The target is the anti-sigma factor antagonist from an unclassified Rhodococcus.

Target sequence: MSKTASTEPMLQVGIEHRTDGIAVLSVCGEIDITTAPVLVPYLRKVTIDNGDLVLDLTRVPFLGCTGMALFDSAASRVRRRNATLTTAAQPQVRHILHRTGLDTTLGCCDTVDDALAAARRIPN

Starting binder: NEIKKILDELKKILPDMDEEDKAEVTEEYFKKLYKKLIASGSSSKFSENDFSALAFLFLKSYFFN

Predicted complex (target, then binder):
């Protein structure tokens, strides 16, 4: 692991609860085995809520297997609550999501605005 | 050859792990494979993201449902 990277930017995670009922979970930084645990409490919080979820991964340059597994599990929880999950990501991450089939699972879009629009298209 | 040995080791240990641990261990093994490719001086166009995708597909192809 990148132990000498103690000065490396930490994974930054934030949640915005929008007035339209959509929650936006924003992530900045690399998601790998060492940083993925930071996501767990945030993902738990937003997937317990009843609203739709947008994952903003547009500032994530690398998405590791552990992160993909966490998001796959989160999508299952959101789907079980009959809510919508959409995702925005950088081109290289969208390419990987496509190769793994997660682009469909996560409702992958080019931009956060597109992900928000897609989440509103399926109202309940 | 060496890649097969690493993957065979991974296949032997994965069934006994919790789901959370499976993804972590799989990622570590695929990072090992990536490092071997880099160390061999390969000029391949493989990126670290490509290996993360391979790791996830490997995990799902041997998922335990």
């Amino acid at each position: 692991m990148s132990k000498t990277a103690s000065t490396e930017p930490m994974l930054q995670v934030g949640i915005e609860h929008r007035t339209d009922g959509i929650a936006v979970l924003s992530v900045c930084g690399e998601i790998d085995i060492t940083t993925a645990p930071v996501l767990v409490p945030y993902l738990r919080k937003v997937t317990i809520d009843n609203g739709d979820l947008v994952l903003d991964l547009t500032r994530v340059p690398f998405l590791g297997c552990t992160g993909m597994a966490l998001f796959d599990s989160a999508a299952s929880r959101v789907r079980r609550r009959n809510a919508t999950l959409t995702t925005a990501a950088q081109p290289q991450v969208r390419h990987i999501l496509h190769r793994t089939g997660l682009d469909t699972t996560l409702g992958c879009c080019d931009t956060v605005d597109d992900a928000l629009a897609a989440a509103r298209r399926i109202p309940n | 050859n060496e890649i097969k040995k690493i993957l065979d080791e991974l296949k032997k240990i994965l069934p006994d792990m919790d789901e959370e641990d499976k993804a972590e261990v799989t990622e570590e093994y695929f990072k090992k494979l990536y490092k071997k490719l880099i160390a061999s001086g390969s000029s391949s166009k493989f990126s670290e993201n490509d290996f993360s995708a391979l790791a996830f597909l490997f995990l799902k192809s041997y998922f335990f449902n």

All structures and binding outcomes here are predictions, with no experimental measurements behind them.

Problem: Glu24, in binder helix 2, rests against target Ile33 and Thr66, while Ala53, in helix 3, meets target Ile96. What does Glu24Gln/Ala53Ile do?

Solution: Predicted affinity is higher, and both substitutions are kept. Gln24 retains only target Ile33, but Ile53 reaches target Ile96, Arg99 and Thr100. Fuller hydrophobic packing may help, though neither substitution is tested alone.

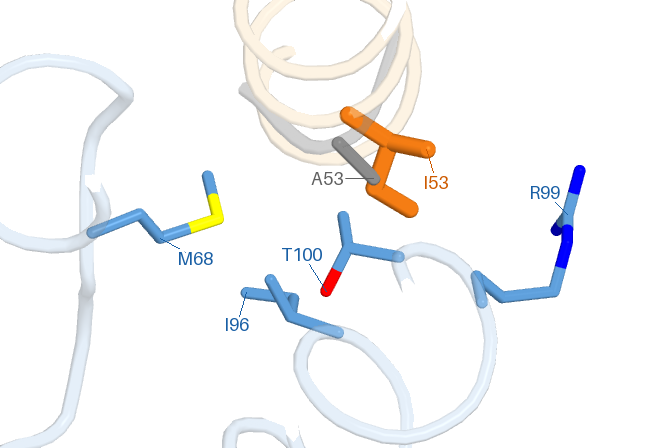
Ala53Ile, with the old side chain gray, the new one orange, and target Met68, Ile96, Arg99 and Thr100 blue. Only one of the repeated predictions is pictured each time, with dashes for its possible hydrogen bonds; some don't hold up in repeat predictions, and the text doesn't count them.

Problem: Binder Asn49 lies against target Phe62 and Ile96, while binder Ala23 and Leu59 graze the target helix around Cys65 and Ala69. How does Ala23Leu/Asn49Ile/Leu59Ala fare?

Solution: The predicted effect is strongly negative, and the candidate is dropped. No reliable binding arrangement emerges, so contacts cannot identify the cause.

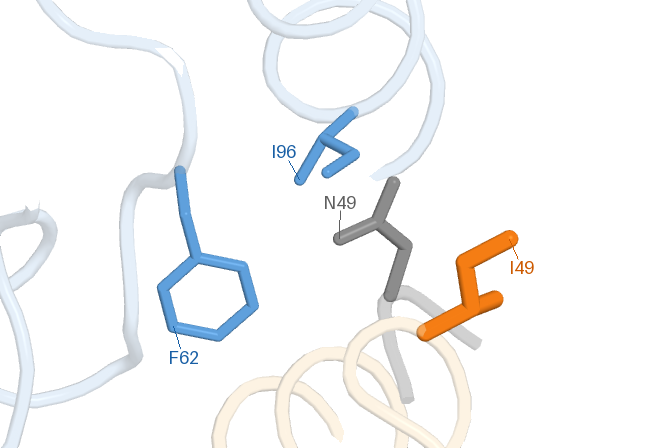
Asn49Ile beside target Phe62 and Ile96.

Problem: Binder Ala23 skims target Cys65, Thr66 and Ala69, and Leu57 contacts target Thr100. What follows from Ala23Glu/Leu57Lys?

Solution: Predicted affinity is far lower than for the best design so far. The binder's placement is uncertain, but burying charges against these uncharged residues could be costly.

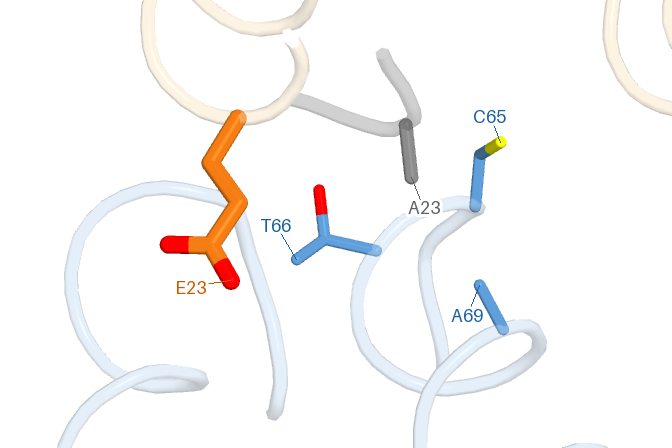
Ala23Glu overlaid on the earlier pose, with target Cys65, Thr66 and Ala69.

Problem: Glu48, in binder helix 3, leans on target Phe62. What does the charge reversal Glu48Arg do?

Solution: The predicted effect is positive, and Arg48 is carried forward. It keeps the Phe62 contact and adds salt bridges to target Glu30 and Asp32. A positive side chain probably suits this acidic loop, which would tend to repel glutamate.

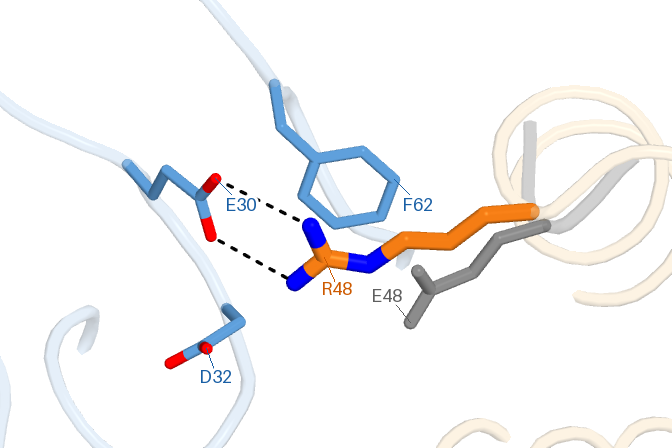
Glu48Arg with target Glu30, Asp32 and Phe62.

Problem: Binder Glu28 touches target Ile33, and Lys60 forms a salt bridge with target Asp72. How does Glu28Thr/Lys60Ile compare?

Solution: This candidate has much lower predicted affinity and is set aside. Its docking is unresolved. Isoleucine cannot make the salt bridge, but the shorter side chain at 28 may also matter.

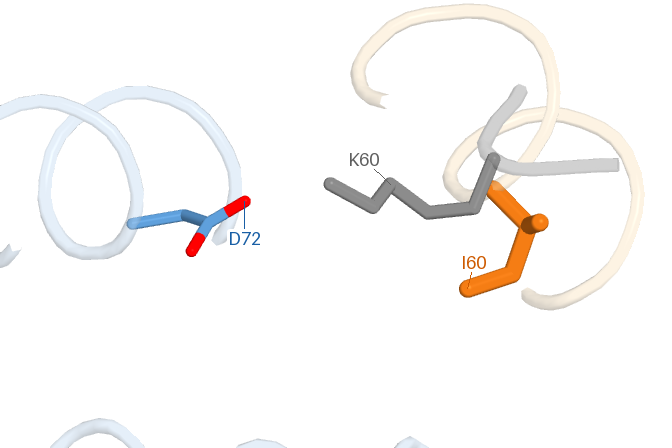
Lys60Ile overlaid on the earlier pose, with target Asp72.

Problem: Binder Glu20 brushes target Arg44, while Phe56 sits among target Cys65, Met68, Ala69, Thr100 and Leu102. What comes of Glu20Leu/Phe56Met?

Solution: Predicted affinity is higher, making this the best design so far. Leu20 meets target Leu70, and binder Ala23 and Gln24 gain contact with target Thr66. Met56 keeps only target Cys65, Met68 and Thr100, and binder Lys60 loses its salt bridge. Gains along helix 2 may outweigh those losses.

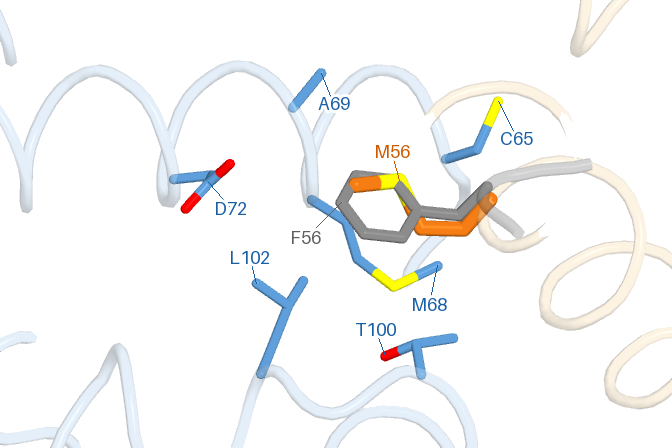
Phe56Met among target Cys65, Met68, Ala69, Asp72, Thr100 and Leu102.

Problem: Binder Leu20 contacts target Leu70, and Ile53 spans target Ile96, Arg99 and Thr100. What does Leu20Ile/Ile53Val change?

Solution: The predicted effect is roughly neutral, so neither is adopted. Ile20 adds target Ala69 and Val53 keeps the same partners, suggesting that these similar aliphatic side chains do much the same job.

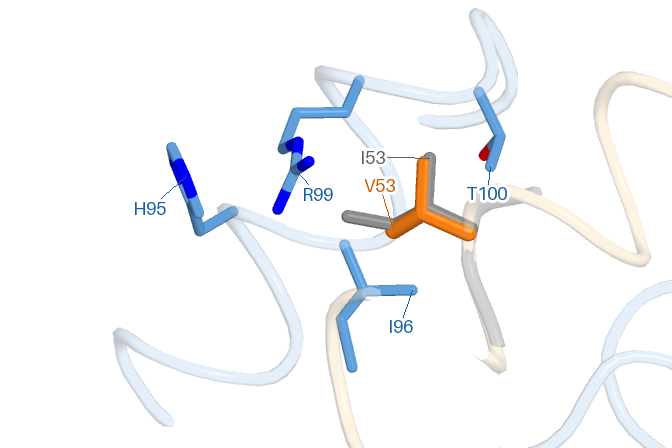
Ile53Val with target His95, Ile96, Arg99 and Thr100.

Problem: Gln24, in binder helix 2, lies against target Ile33 and Thr66. What happens with Gln24Gly?

Solution: Predicted affinity is far lower, and Gln24 stays. The complex cannot be modelled with confidence. Glycine removes the packing side chain and tends to destabilize helices, and either could explain the loss.

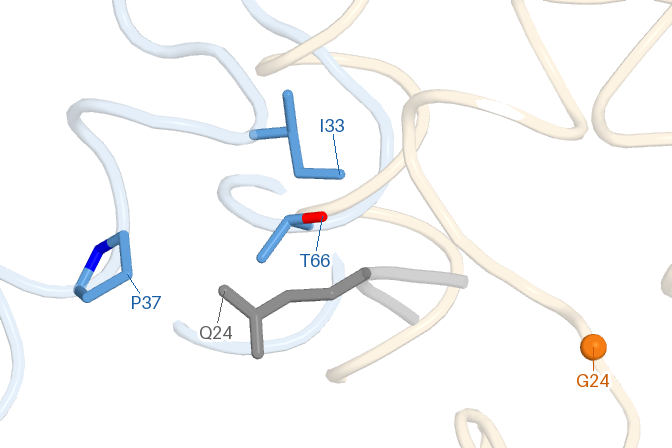
Gln24Gly overlaid on the earlier pose, with target Ile33, Pro37 and Thr66.

Problem: Binder Arg48 pairs with target Glu30 and Asp32 and touches Phe62, while Ile53 covers target Ile96, Arg99 and Thr100. How does Arg48Phe/Ile53Phe fare?

Solution: The pair has a large negative predicted effect and is discarded. No dependable pose results. Phenylalanine gives up the salt bridges at 48 and may be too bulky at 53.

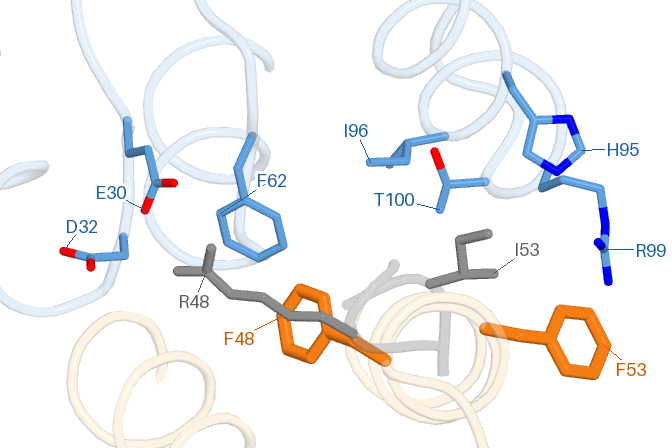
Arg48Phe/Ile53Phe overlaid on the earlier pose, near target Glu30, Asp32, Phe62, Ile96 and Arg99.

Problem: In binder helix 3, Ala55 sits against target Cys65, and Leu59 grazes target Ala69. What does Ala55Leu/Leu59Phe do?

Solution: Predicted affinity is much lower, so neither is kept. The binding geometry is uncertain, but both side chains grow and may crowd the target helix.

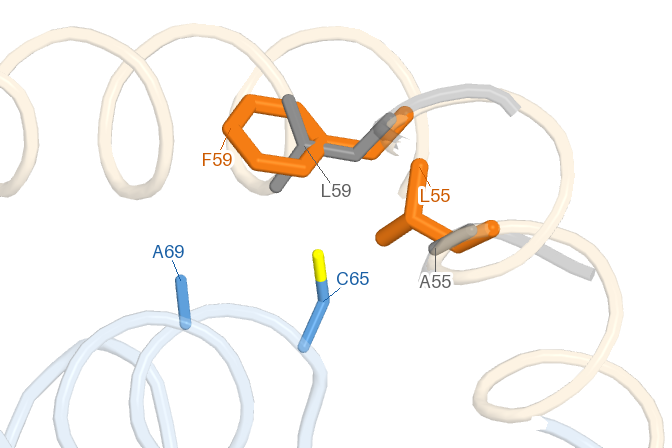
Ala55Leu/Leu59Phe beside target Cys65 and Ala69.

Problem: Binder Leu20 meets target Leu70, and Gln24 meets target Ile33 and Thr66. What follows from Leu20Ile/Gln24Phe?

Solution: Predicted affinity is about unchanged, and the best design so far stands. Ile20 adds target Ala69, Phe24 adds target Pro37, and binder Lys31 pairs with target Asp32. Position 24 apparently has room for a ring, yet extra contacts bring no clear benefit.

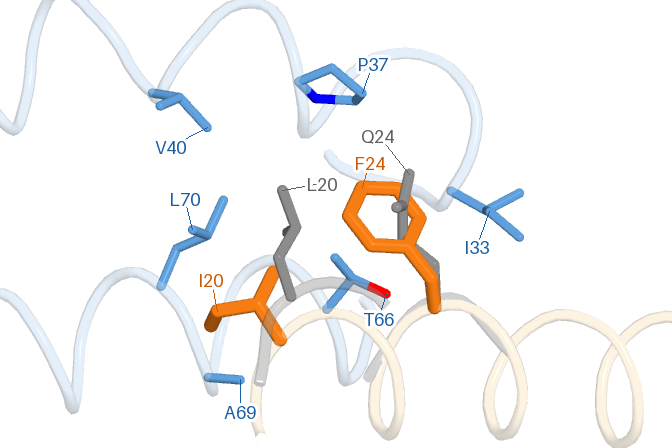
Leu20Ile/Gln24Phe with target Ile33, Pro37, Thr66, Ala69 and Leu70.

Problem: Binder Glu27 hydrogen-bonds to the target backbone at Ile33, Cys65 and Thr66, and to the Thr66 side chain. Binder Gln24 also touches Ile33 and Thr66. How does Gln24Asn/Glu27Arg compare?

Solution: The predicted effect is sharply negative, and the candidate is dropped without a trustworthy pose. Glutamate probably accepts hydrogen bonds from exposed backbone amides where the target helix begins, which arginine cannot do. Asn24 may contribute too.

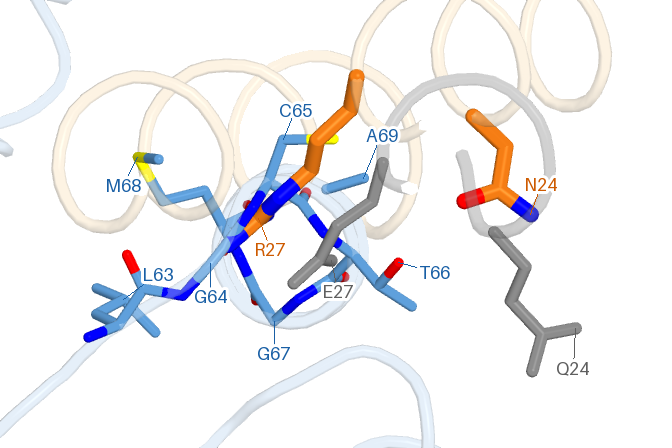
Gln24Asn/Glu27Arg overlaid on the earlier pose, with target Leu63 through Ala69.

Problem: Binder Lys31 lightly touches target Asp32 and Ile33, and Ile53 rests on target Ile96, Arg99 and Thr100. What comes of Lys31Leu/Ile53Leu?

Solution: Far lower predicted affinity rules this candidate out. Leu31 just brushes target Ile33, and Leu53 retains only target Arg99. Branching near the backbone, shared by isoleucine and valine, may fit position 53 better, though losing the lysine beside an acidic loop could also hurt.

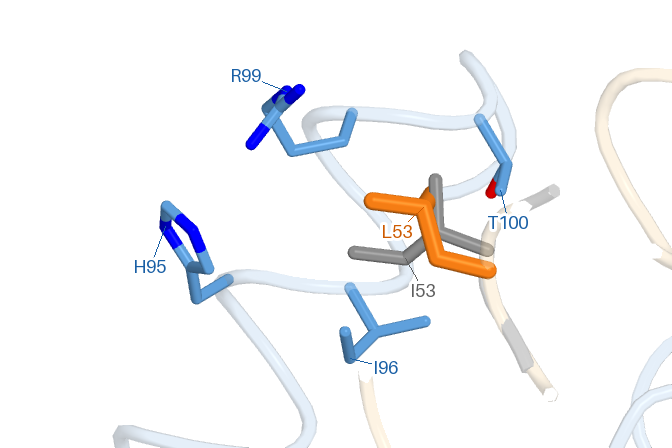
Ile53Leu with target His95, Ile96, Arg99 and Thr100.

Problem: Leu7, in binder helix 1, has no lasting target contact, while Met56 touches target Cys65, Met68 and Thr100. What does Leu7Ile/Met56Phe do?

Solution: Predicted affinity is higher, and both are kept. Phe56 adds target Ala69, Asp72 and Leu102, and binder Lys60 regains its salt bridge to Asp72. The ring probably fills this largely hydrophobic patch better, suggesting that the earlier gain came despite Met56. Ile7's share is unknown.

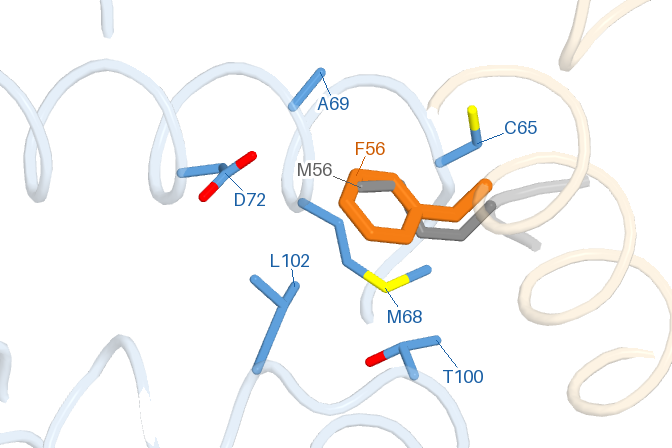
Met56Phe among target Cys65, Met68, Ala69, Asp72, Thr100 and Leu102.

Problem: Binder Gln24 engages target Ile33 and Thr66, Arg48 engages target Glu30 and Phe62, and Ile53 covers target Ile96, Arg99 and Thr100. How does Gln24Lys/Arg48Phe/Ile53Phe fare?

Solution: The predicted effect is strongly negative, so none is adopted. The binder again lacks a reliable placement, casting suspicion on the recurring phenylalanine pair without separating its members.

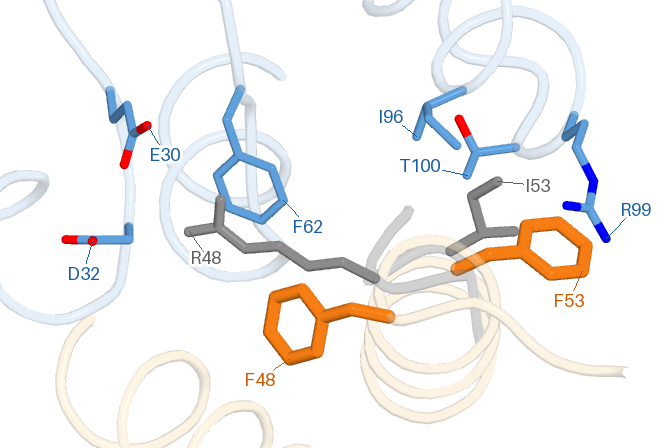
Arg48Phe/Ile53Phe with target Glu30, Asp32, Phe62, Ile96, Arg99 and Thr100.

Problem: Binder loop residues Asp16 and Lys45, and Phe64 in helix 3, make no persistent target contact. What happens with Asp16Gly/Lys45Gly/Phe64Leu?

Solution: The predicted effect is positive, and all three are carried forward. The new residues have no regular target partners either, so contacts do not explain the gain.

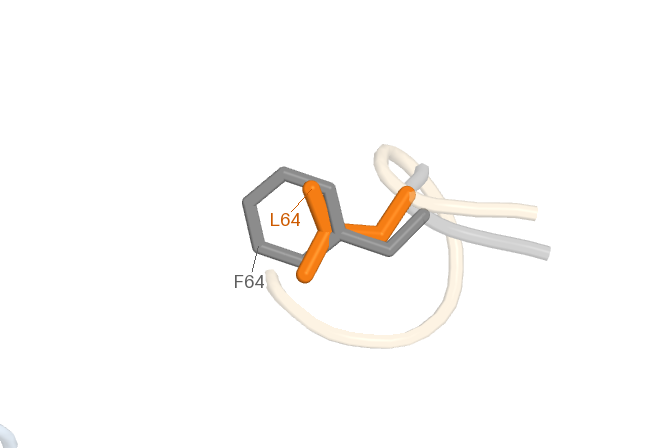
Phe64Leu, with no target residue close enough to draw.

Problem: Binder Met17 lies in a loop without lasting target contact, and Ser52, in helix 3, touches target Phe62. What does Met17Lys/Ser52Ala do?

Solution: Predicted affinity is much lower, and the candidate is rejected, its pose unresolved. Alanine lacks the serine hydroxyl that can hydrogen-bond to the target backbone, while Lys17 might disturb the binder's fold. Either could be responsible.

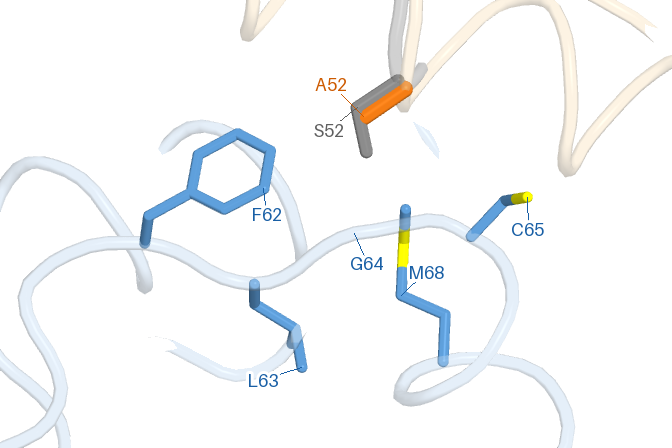
Ser52Ala with target Phe62, Leu63, Gly64, Cys65 and Met68.

The best design overall carries Leu7Ile/Asp16Gly/Glu20Leu/Glu24Gln/Lys45Gly/Glu48Arg/Ala53Ile/Phe64Leu. Its predicted affinity is far higher than the starting binder's, and its interface is modelled with confidence.

Final binder: NEIKKIIDELKKILPGMDELDKAQVTEEYFKKLYKKLIASGSSSGFSRNDFSILAFLFLKSYFLN

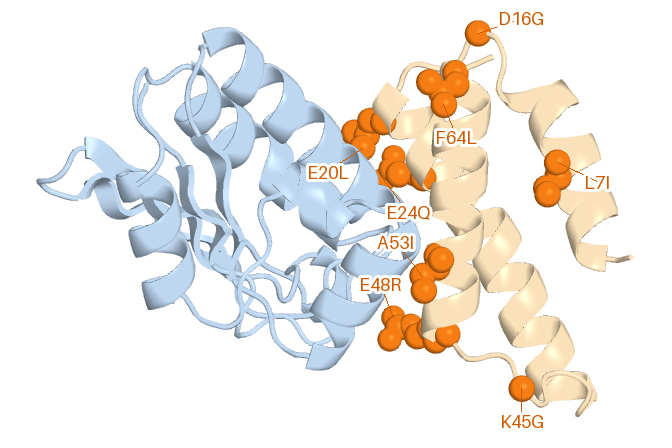
The final complex, with the target pale blue, the binder pale orange and side chains that differ from the start as orange spheres.

The predictions favor a hydrophobic center on binder helix 3: phenylalanine at 56 between target Met68 and Thr100, isoleucine or valine at 53 against target Ile96, and small residues at 52 and 55. Complementary charges surround it, pairing binder Arg48, Asp50 and Lys60 with target Glu30, Arg99 and Asp72 respectively, although only Arg48 is tested alone. On helix 2, they favor Glu27 hydrogen-bonding to target Cys65 and Thr66, and a side chain at 24, such as glutamine, that reaches target Ile33. An aliphatic residue at 20 may help, though it is not among the final contacts.

Glycine at 24 is the clearest thing to avoid. Less certainly, because the substitutions come in groups, the predictions disfavor replacing Glu27, removing the positive charge at 48 or 60, placing leucine or phenylalanine at 53, adding charge at 23 or 57, and adding bulk at 23, 55 or 59.